The binder covered a surface near the C-terminus of the very short patch repair endonuclease from Stenotrophomonas, made up of a strand, a neighboring helix and the loop joining them. The 69-residue minibinder paired its first strand with that target strand, backbone to backbone, and laid its second helix against the helix and loop.

Target sequence: MIDRLTEAQRSLNMRRIRGIDTLPELILRRALHSLGLRYAVNKRDLPGSPDIALSRFKTVVFVHGCFWHGHACYRAKIPSTRTEFWTNKIQANQARDARVEHALRELHWRIIVVWECSLQGRTKLGAQNVANACFEFVNRNYPDRLEIAGQQSP

Starting binder: MALRLTFRLRSGTMTLRVTGNGAKVEPDEKASPATRRAAERIARRINVSKLSLSQIVRLAQRALEEALR

Structure prediction before any mutation:
């Protein structure tokens, strides 16, 4: 017997397909919460629907999947099948990311980008260490952008 | 680690890239010579073998504020 998906289960499945509430996002959100930071998740009224919005500090956090956003790390290998398709898809995602960040800057939002490789896998830096860096960033009005990636080979 | 901090100043944009090999200023044609020199001085102060991620962020923020006075 095949179980039918409820409305709630269909909603959860669509979030997994769209890359919403991913494991690295949940890891970082828990660590930020432990520091006493309050935030909105998946804030739809901002460009790019940022994973985390720290409105008190006018700062957004994107937790980027390394493959989907084309990071230069071991987690972002292009598949050997349909290579041109995946390359074009990733390039389109990167172009959209750039437009989203530009739009956020025009609205005077500061931006943190956290790559999944900083939170998972052999290059992870530790969720609390990443969250502490975000905390320091928001305590000042400088810099305008922080990007954190996992430990990379020389 | 790979950590990038971007500062958008009236005198130009500056990015500090910090890795396990130390901190470097990323090139930006529009940055003034004074802004570039300030960024390079800040990069020299960052000792990646002794500093945590949060300490690097804090040092870069404070050093830049001092340089802009």
């Amino acid at each position: 017997m095949i179980d039918r998906l409820t409305e709630a289960q269909r909603s959860l499945n669509m979030r997994r397909i769209r890359g919403i509430d991913t494991l690295p996002e949940l890891i970082l959100r828990r660590a930020l919460h432990s520091l006493g930071l309050r935030y909105a998740v998946n804030k739809r009224d901002l460009p790019g629907s940022p994973d985390i919005a720290l409105s008190r500090f006018k700062t957004v956090v994107f937790v980027h999947g390394c493959f989907w956003h084309g990071h230069a790390c071991y987690r972002a290998k292009i598949p050997s099948t349909r290579t041109e398709f995946w390359t074009n898809k990733i390039q389109a995602n990167q172009a959209r990311d750039a437009r989203v960040e530009h739009a956020l800057r025009e609205l005077h939002w500061r931006i943190i980008v956290v790559w999944e490789c900083s939170l998972q896998g052999r290059t992870k830096l530790g969720a609390q260490n990443v969250a502490n860096a975000c905390f320091e960033f928001v305590n000042r009005n400088y810099p305008d952008r922080l990007e954190i990636a996992g430990q990379q080979s020389p | 680690m790979a950590l990038r901090l971007t500062f958008r100043l009236r005198s130009g944009t500056m990015t500090l890239r910090v890795t396990g090999n130390g901190a470097k200023v990323e090139p930006d044609e529009k940055a003034s010579p004074a802004t570039r020199r300030a960024a390079e001085r800040i990069a020299r102060r960052i000792n990646v073998s002794k500093l945590s991620l949060s300490q690097i962020v804090r040092l870069a923020q404070r050093a830049l504020e001092e340089a802009l006075r």

All structures and binding outcomes here were computed, and none was tested by experiment.

## Design 1: N21->R

N21->R, in a binder loop, left computed binding about the same and was not kept. Neither asparagine nor the longer arginine made a lasting contact with the target.

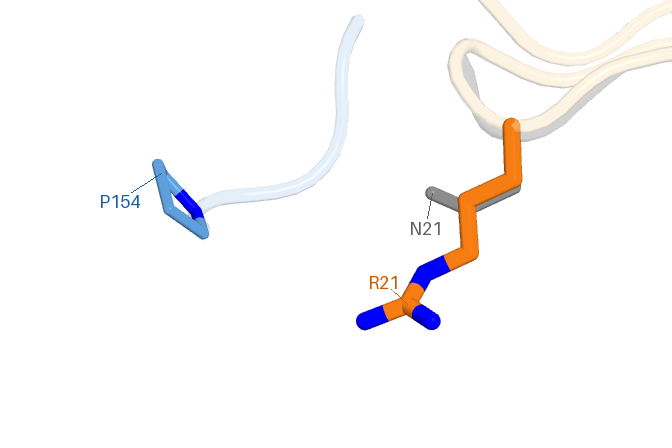
N21->R near target P154, with the old side chain gray, the new one orange and the target blue. Dashes in these pictures mark polar contacts in a single prediction; the text counts only contacts that most of the models share.

## Design 2: R8->N

With R8->N in the first strand, the ranking held level, so arginine stayed. Asparagine preserved the backbone hydrogen bond to target D144 but gave up contact with target R105. Relief from that like charge may have offset the lost packing.

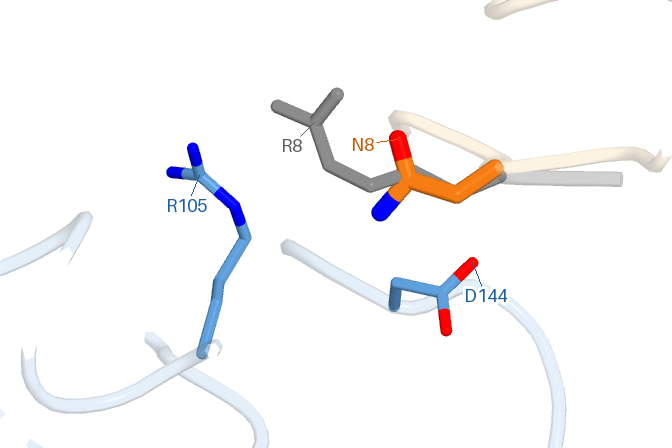
R8->N beside target R105 and D144.

## Design 3: A2->E

A2->E, at the start of the first strand, gave a better predicted binder and became the working design. Alanine had offered only a backbone hydrogen bond to target A149. Glutamate kept it, lay against target Q152 and hydrogen-bonded to target S153.

Binder M1 also gained a backbone bond to target G150, binder R17 bonded to the backbone of target S153, and binder T19 met target Q152. The longer, polar side chain probably helped secure the target's C-terminal tail.

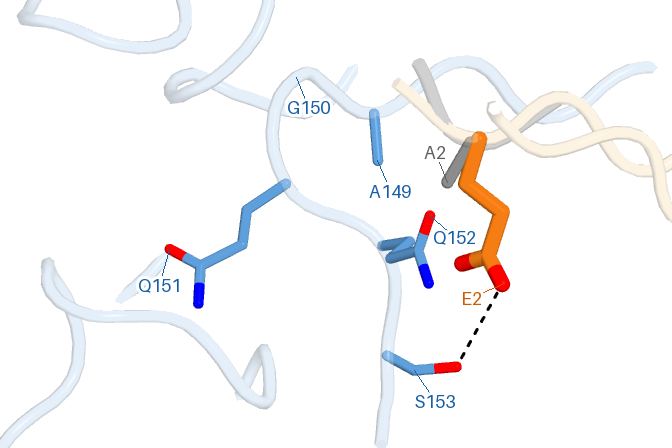
A2->E along target residues A149 through S153.

## Design 4: S54->A

S54->A, in the second helix, ranked alongside the working design and was set aside. Alanine still touched target N132 but no longer reached target E136, a contact that apparently mattered little.

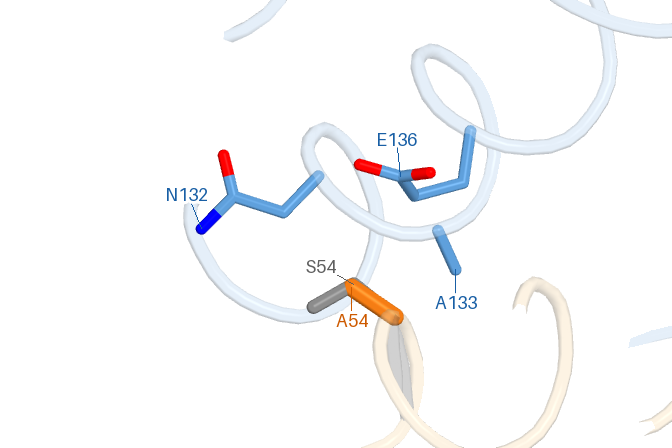
S54->A facing target N132, A133 and E136.

## Design 5: L53->K + R58->K

Computed binding fell steeply with L53->K + R58->K, and both helix changes were dropped. Leucine had nestled against target L125, N129 and V130, whereas lysine found no stable partner. Binder K58 still touched target E136 but lacked arginine's salt bridge, and hydrogen bonds to the target's tail disappeared. Losing the hydrophobic anchor is a plausible cause, though neither change was tried alone.

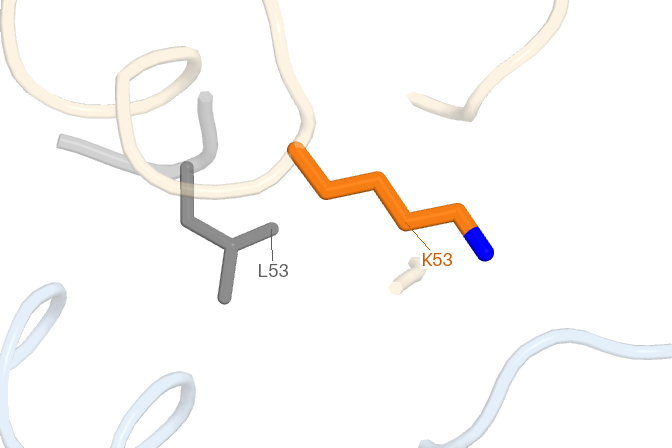
L53->K, with the old binder laid onto the new pose and no target residue near enough to draw.

## Design 6: E2->D

Shortening the side chain with E2->D made no appreciable difference to the ranking, and glutamate remained. Aspartate retained the contacts with target A149 and Q152 and hydrogen-bonded to the backbone of target S153, so either acid seemed able to engage the tail.

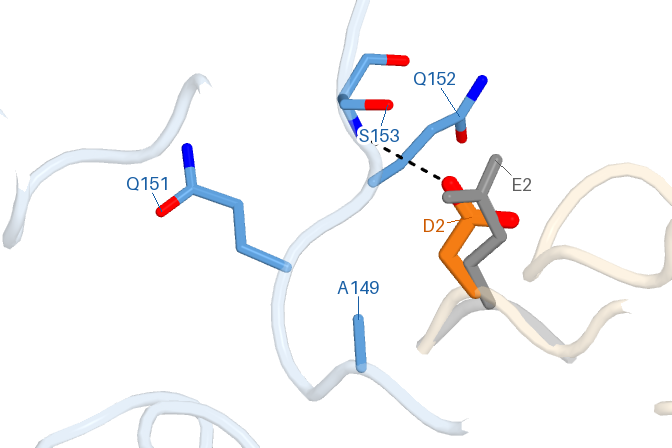
E2->D with target A149, Q151, Q152 and S153.

## Design 7: T6->W + V57->A

T6->W + V57->A ranked worse and was discarded. On the strand, tryptophan kept the backbone pairing and added packing against target R145 and E147. On the helix, valine had fitted against target E136, F137 and L146, while alanine only grazed target A133 and E136. That loss may have outweighed the gain, but neighboring contacts also rearranged, and the two effects could not be separated.

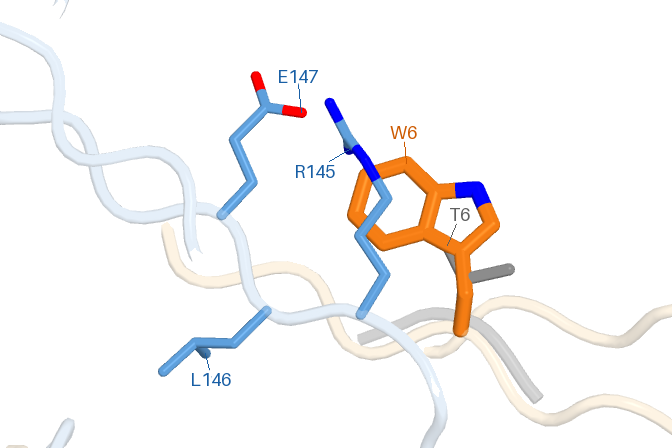
T6->W over target R145, L146 and E147.

## Design 8: L5->Q

L5->Q, midway along the first strand, produced a far poorer predicted binder and was rejected. Leucine had rested against target P143 and L146; with glutamine, the binder could not be placed reliably. A polar amide was probably ill suited to those nonpolar neighbors.

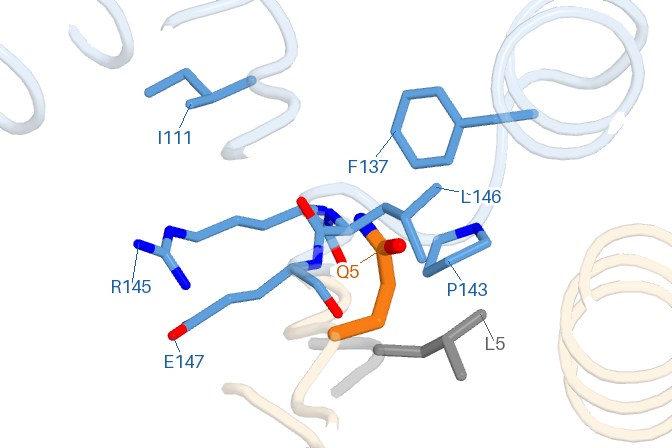
L5->Q laid onto the earlier pose, near target F137, P143 and L146.

## Design 9: L3->D + R8->D

The strand changes L3->D + R8->D ranked far worse and went no further. Binder L3 had contacted target I148, and binder R8 target R105 and D144. The variant's placement was too uncertain to assign new contacts. Since position 8 had tolerated asparagine, a charge replacing nonpolar L3 is the likelier cause, though neither aspartate was tested alone.

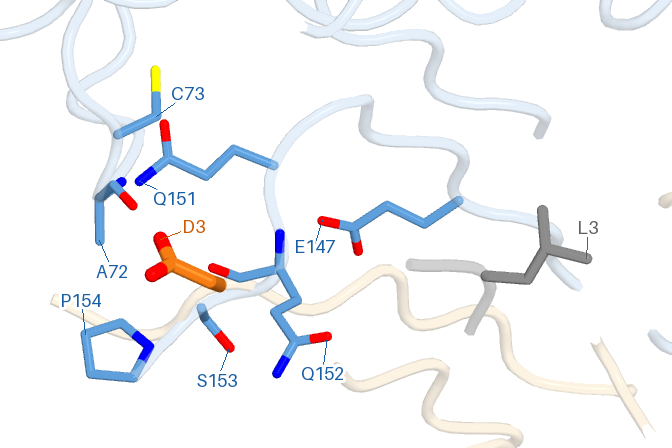
L3->D laid onto the earlier pose, with target A72, C73, E147 and Q151 through P154.

## Design 10: L68->I

Computed binding was essentially unmoved by L68->I, near the end of the second helix, and leucine stayed. Isoleucine sat more fully against target Y142, which leucine had only brushed, but binder S54 lost touch with target E136, as did binder V57 with target L146.

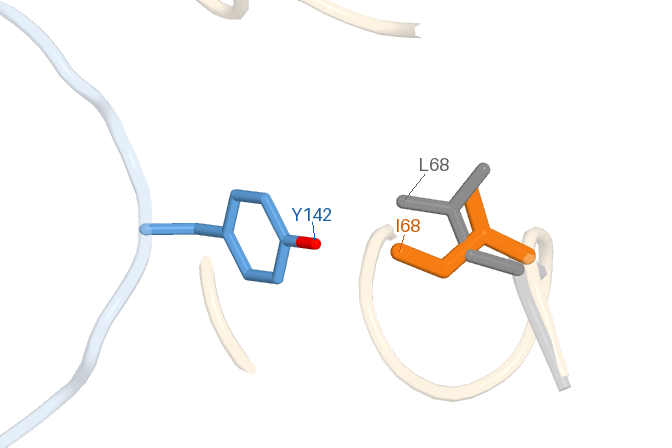
L68->I next to target Y142.

## Design 11: S54->Q

S54->Q was an equivalent predicted binder and was not adopted. Glutamine retained the contacts with N132 and E136 on the target helix and added a hydrogen bond to the latter. Such bonds compete with water, which may explain the lack of benefit.

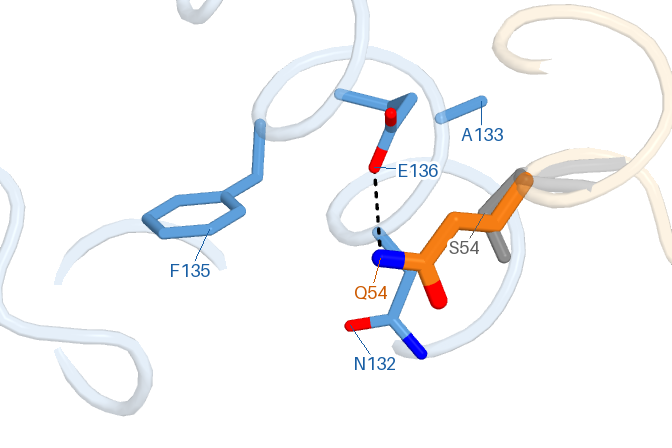
S54->Q with target N132, A133, F135 and E136.

## Design 12: Q61->S + L64->F

Computed binding went up with Q61->S + L64->F, and both helix changes joined A2->E in the working design. Glutamine had hydrogen-bonded to the backbone of target E136, F137 and Y142. Of those bonds, the smaller serine kept only the last, while still touching target R140. Phenylalanine lost leucine's contact with target Y142 and found no steady replacement.

Elsewhere, binder L9 met target Y142 and binder R62 met target R140, although that arginine lost its salt bridge to binder E65. The helix may have settled differently, but the contacts do not clearly explain the gain, and neither change can be credited alone.

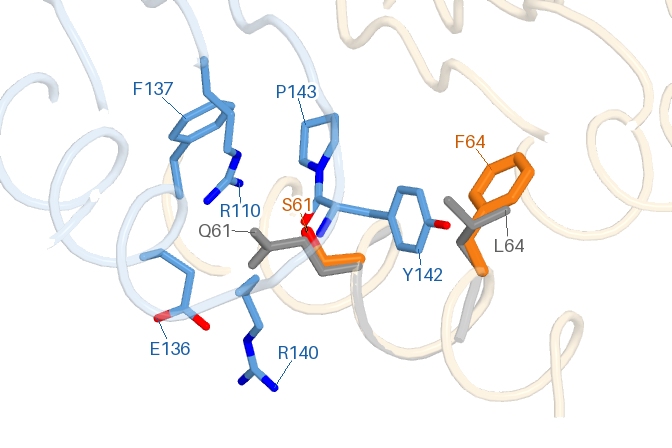
Q61->S + L64->F with target E136, F137, R140, Y142 and P143.

## Design 13: L3->F

L3->F was predicted to destabilize the complex severely, so leucine was retained. The ring reached target L146 as well as I148, but binder M1 and E2 lost their hydrogen bonds to target G150 and S153. Extra bulk on the strand may have disturbed the fit against the tail.

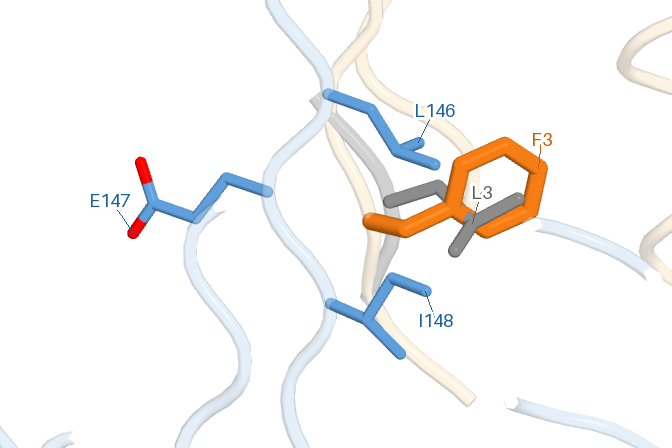
L3->F against target L146, E147 and I148.

## Design 14: L68->D

L68->D ranked about the same and was not carried forward. Aspartate stayed against target Y142 and added a hydrogen bond to it, while binder E65 regained its salt bridge with target R140. The helix end seemed to accept nonpolar and charged side chains alike.

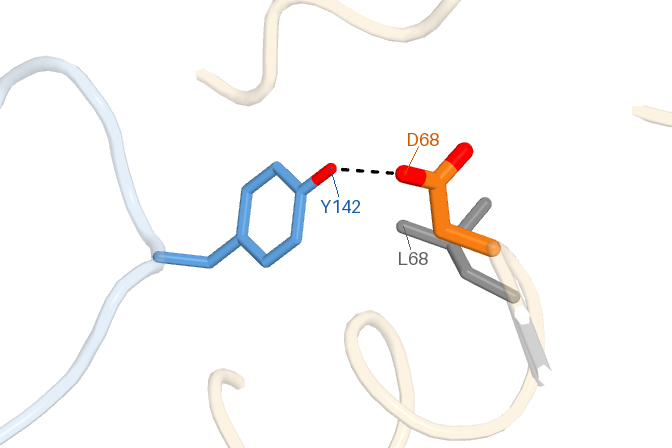
L68->D beside target Y142.

## Design 15: S54->A

Tried on the newer working design, S54->A again left computed binding level, and serine stayed. Both side chains touched only target N132, suggesting that the hydroxyl was dispensable.

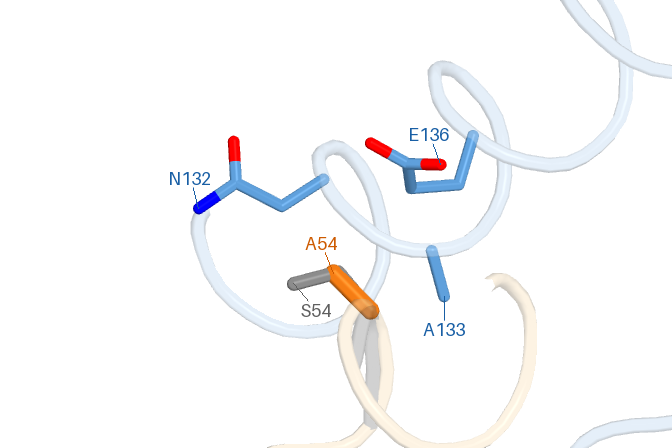
S54->A near target N132, A133 and E136.

## Design 16: T19->Y

The loop change T19->Y lowered computed binding and was dropped. Threonine had leaned on target Q152, whereas tyrosine made no persistent contact, and binder M1 and E2 lost their bonds to target G150 and S153. The ring was perhaps too large to support the tail in the same way.

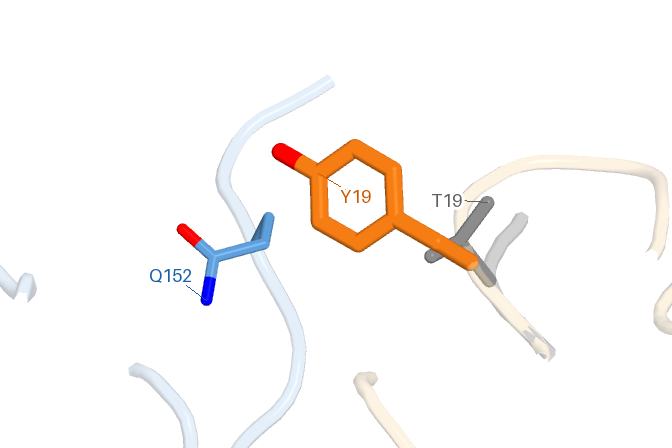
T19->Y with target Q152.

## Design 17: M1->Y + L3->R

M1->Y + L3->R, at the binder's N-terminus, made a much poorer predicted binder and was rejected. Tyrosine lost methionine's contacts with target L125 and G150, and arginine left target I148 to merely skim target Q151. The binder shifted, and its E2 lost even the backbone bond to target A149. This fits a preference for leucine at position 3, though the tyrosine may have contributed.

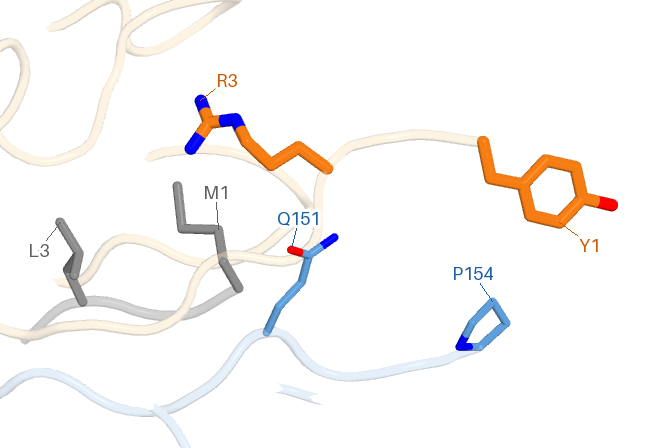
M1->Y + L3->R near target Q151 and P154, with the old binder laid onto the new pose.

## Design 18: R4->T

R4->T, in the first strand, ranked worse and was not kept. Threonine preserved the backbone bond to target E147 but lost arginine's packing against it, and binder M1 and E2 lost their bonds to target G150 and S153. A long, positive side chain probably suited that acidic neighbor better.

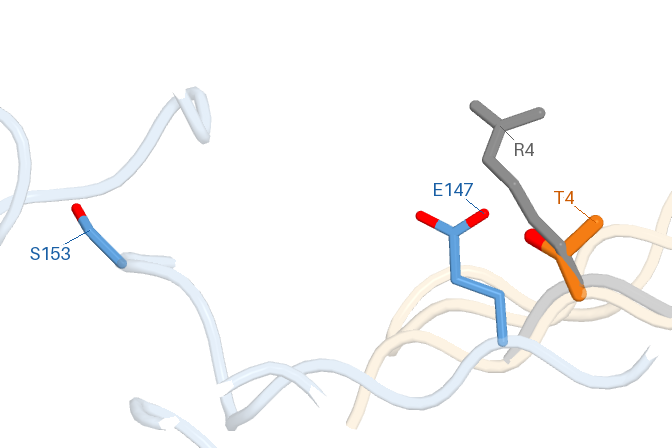
R4->T with target E147 and S153.

## What the target wants from a binder

The best was design 12, carrying A2->E + Q61->S + L64->F, which ranked far better than the starting binder and had a confidently modeled interface.

Final binder: MELRLTFRLRSGTMTLRVTGNGAKVEPDEKASPATRRAAERIARRINVSKLSLSQIVRLASRAFEEALR

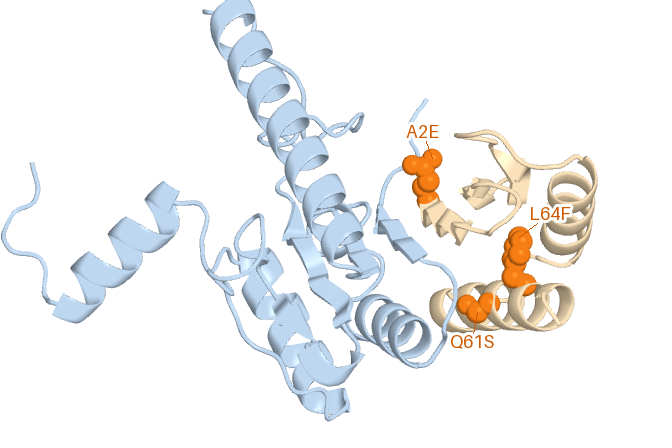
The final complex, with the target pale blue, the binder pale orange and the side chains from A2->E + Q61->S + L64->F as orange spheres.

The predictions favor a binder strand paired with target D144 through A149, with leucines at binder positions 3 and 5 covering target I148, P143 and L146, and arginine at 4 alongside target E147. They also favor engaging the target's tail through an acidic residue at binder position 2, supported by binder M1, R17 and T19.

On the binder helix, they favor keeping hydrophobic L53 and V57, along with R58, and adopting S61 with F64, although all of this evidence came from paired changes. Binder positions 21, 54 and 68 tolerated everything tried, and position 8 accepted asparagine.

The changes to avoid in the binder, by these predictions, are a polar residue at 5, a bulky ring at 3 or 19, a short side chain at 4, and probably charge at 3 or 53. An added local contact was often no advantage, particularly when hydrogen bonds to the target's tail were lost with it.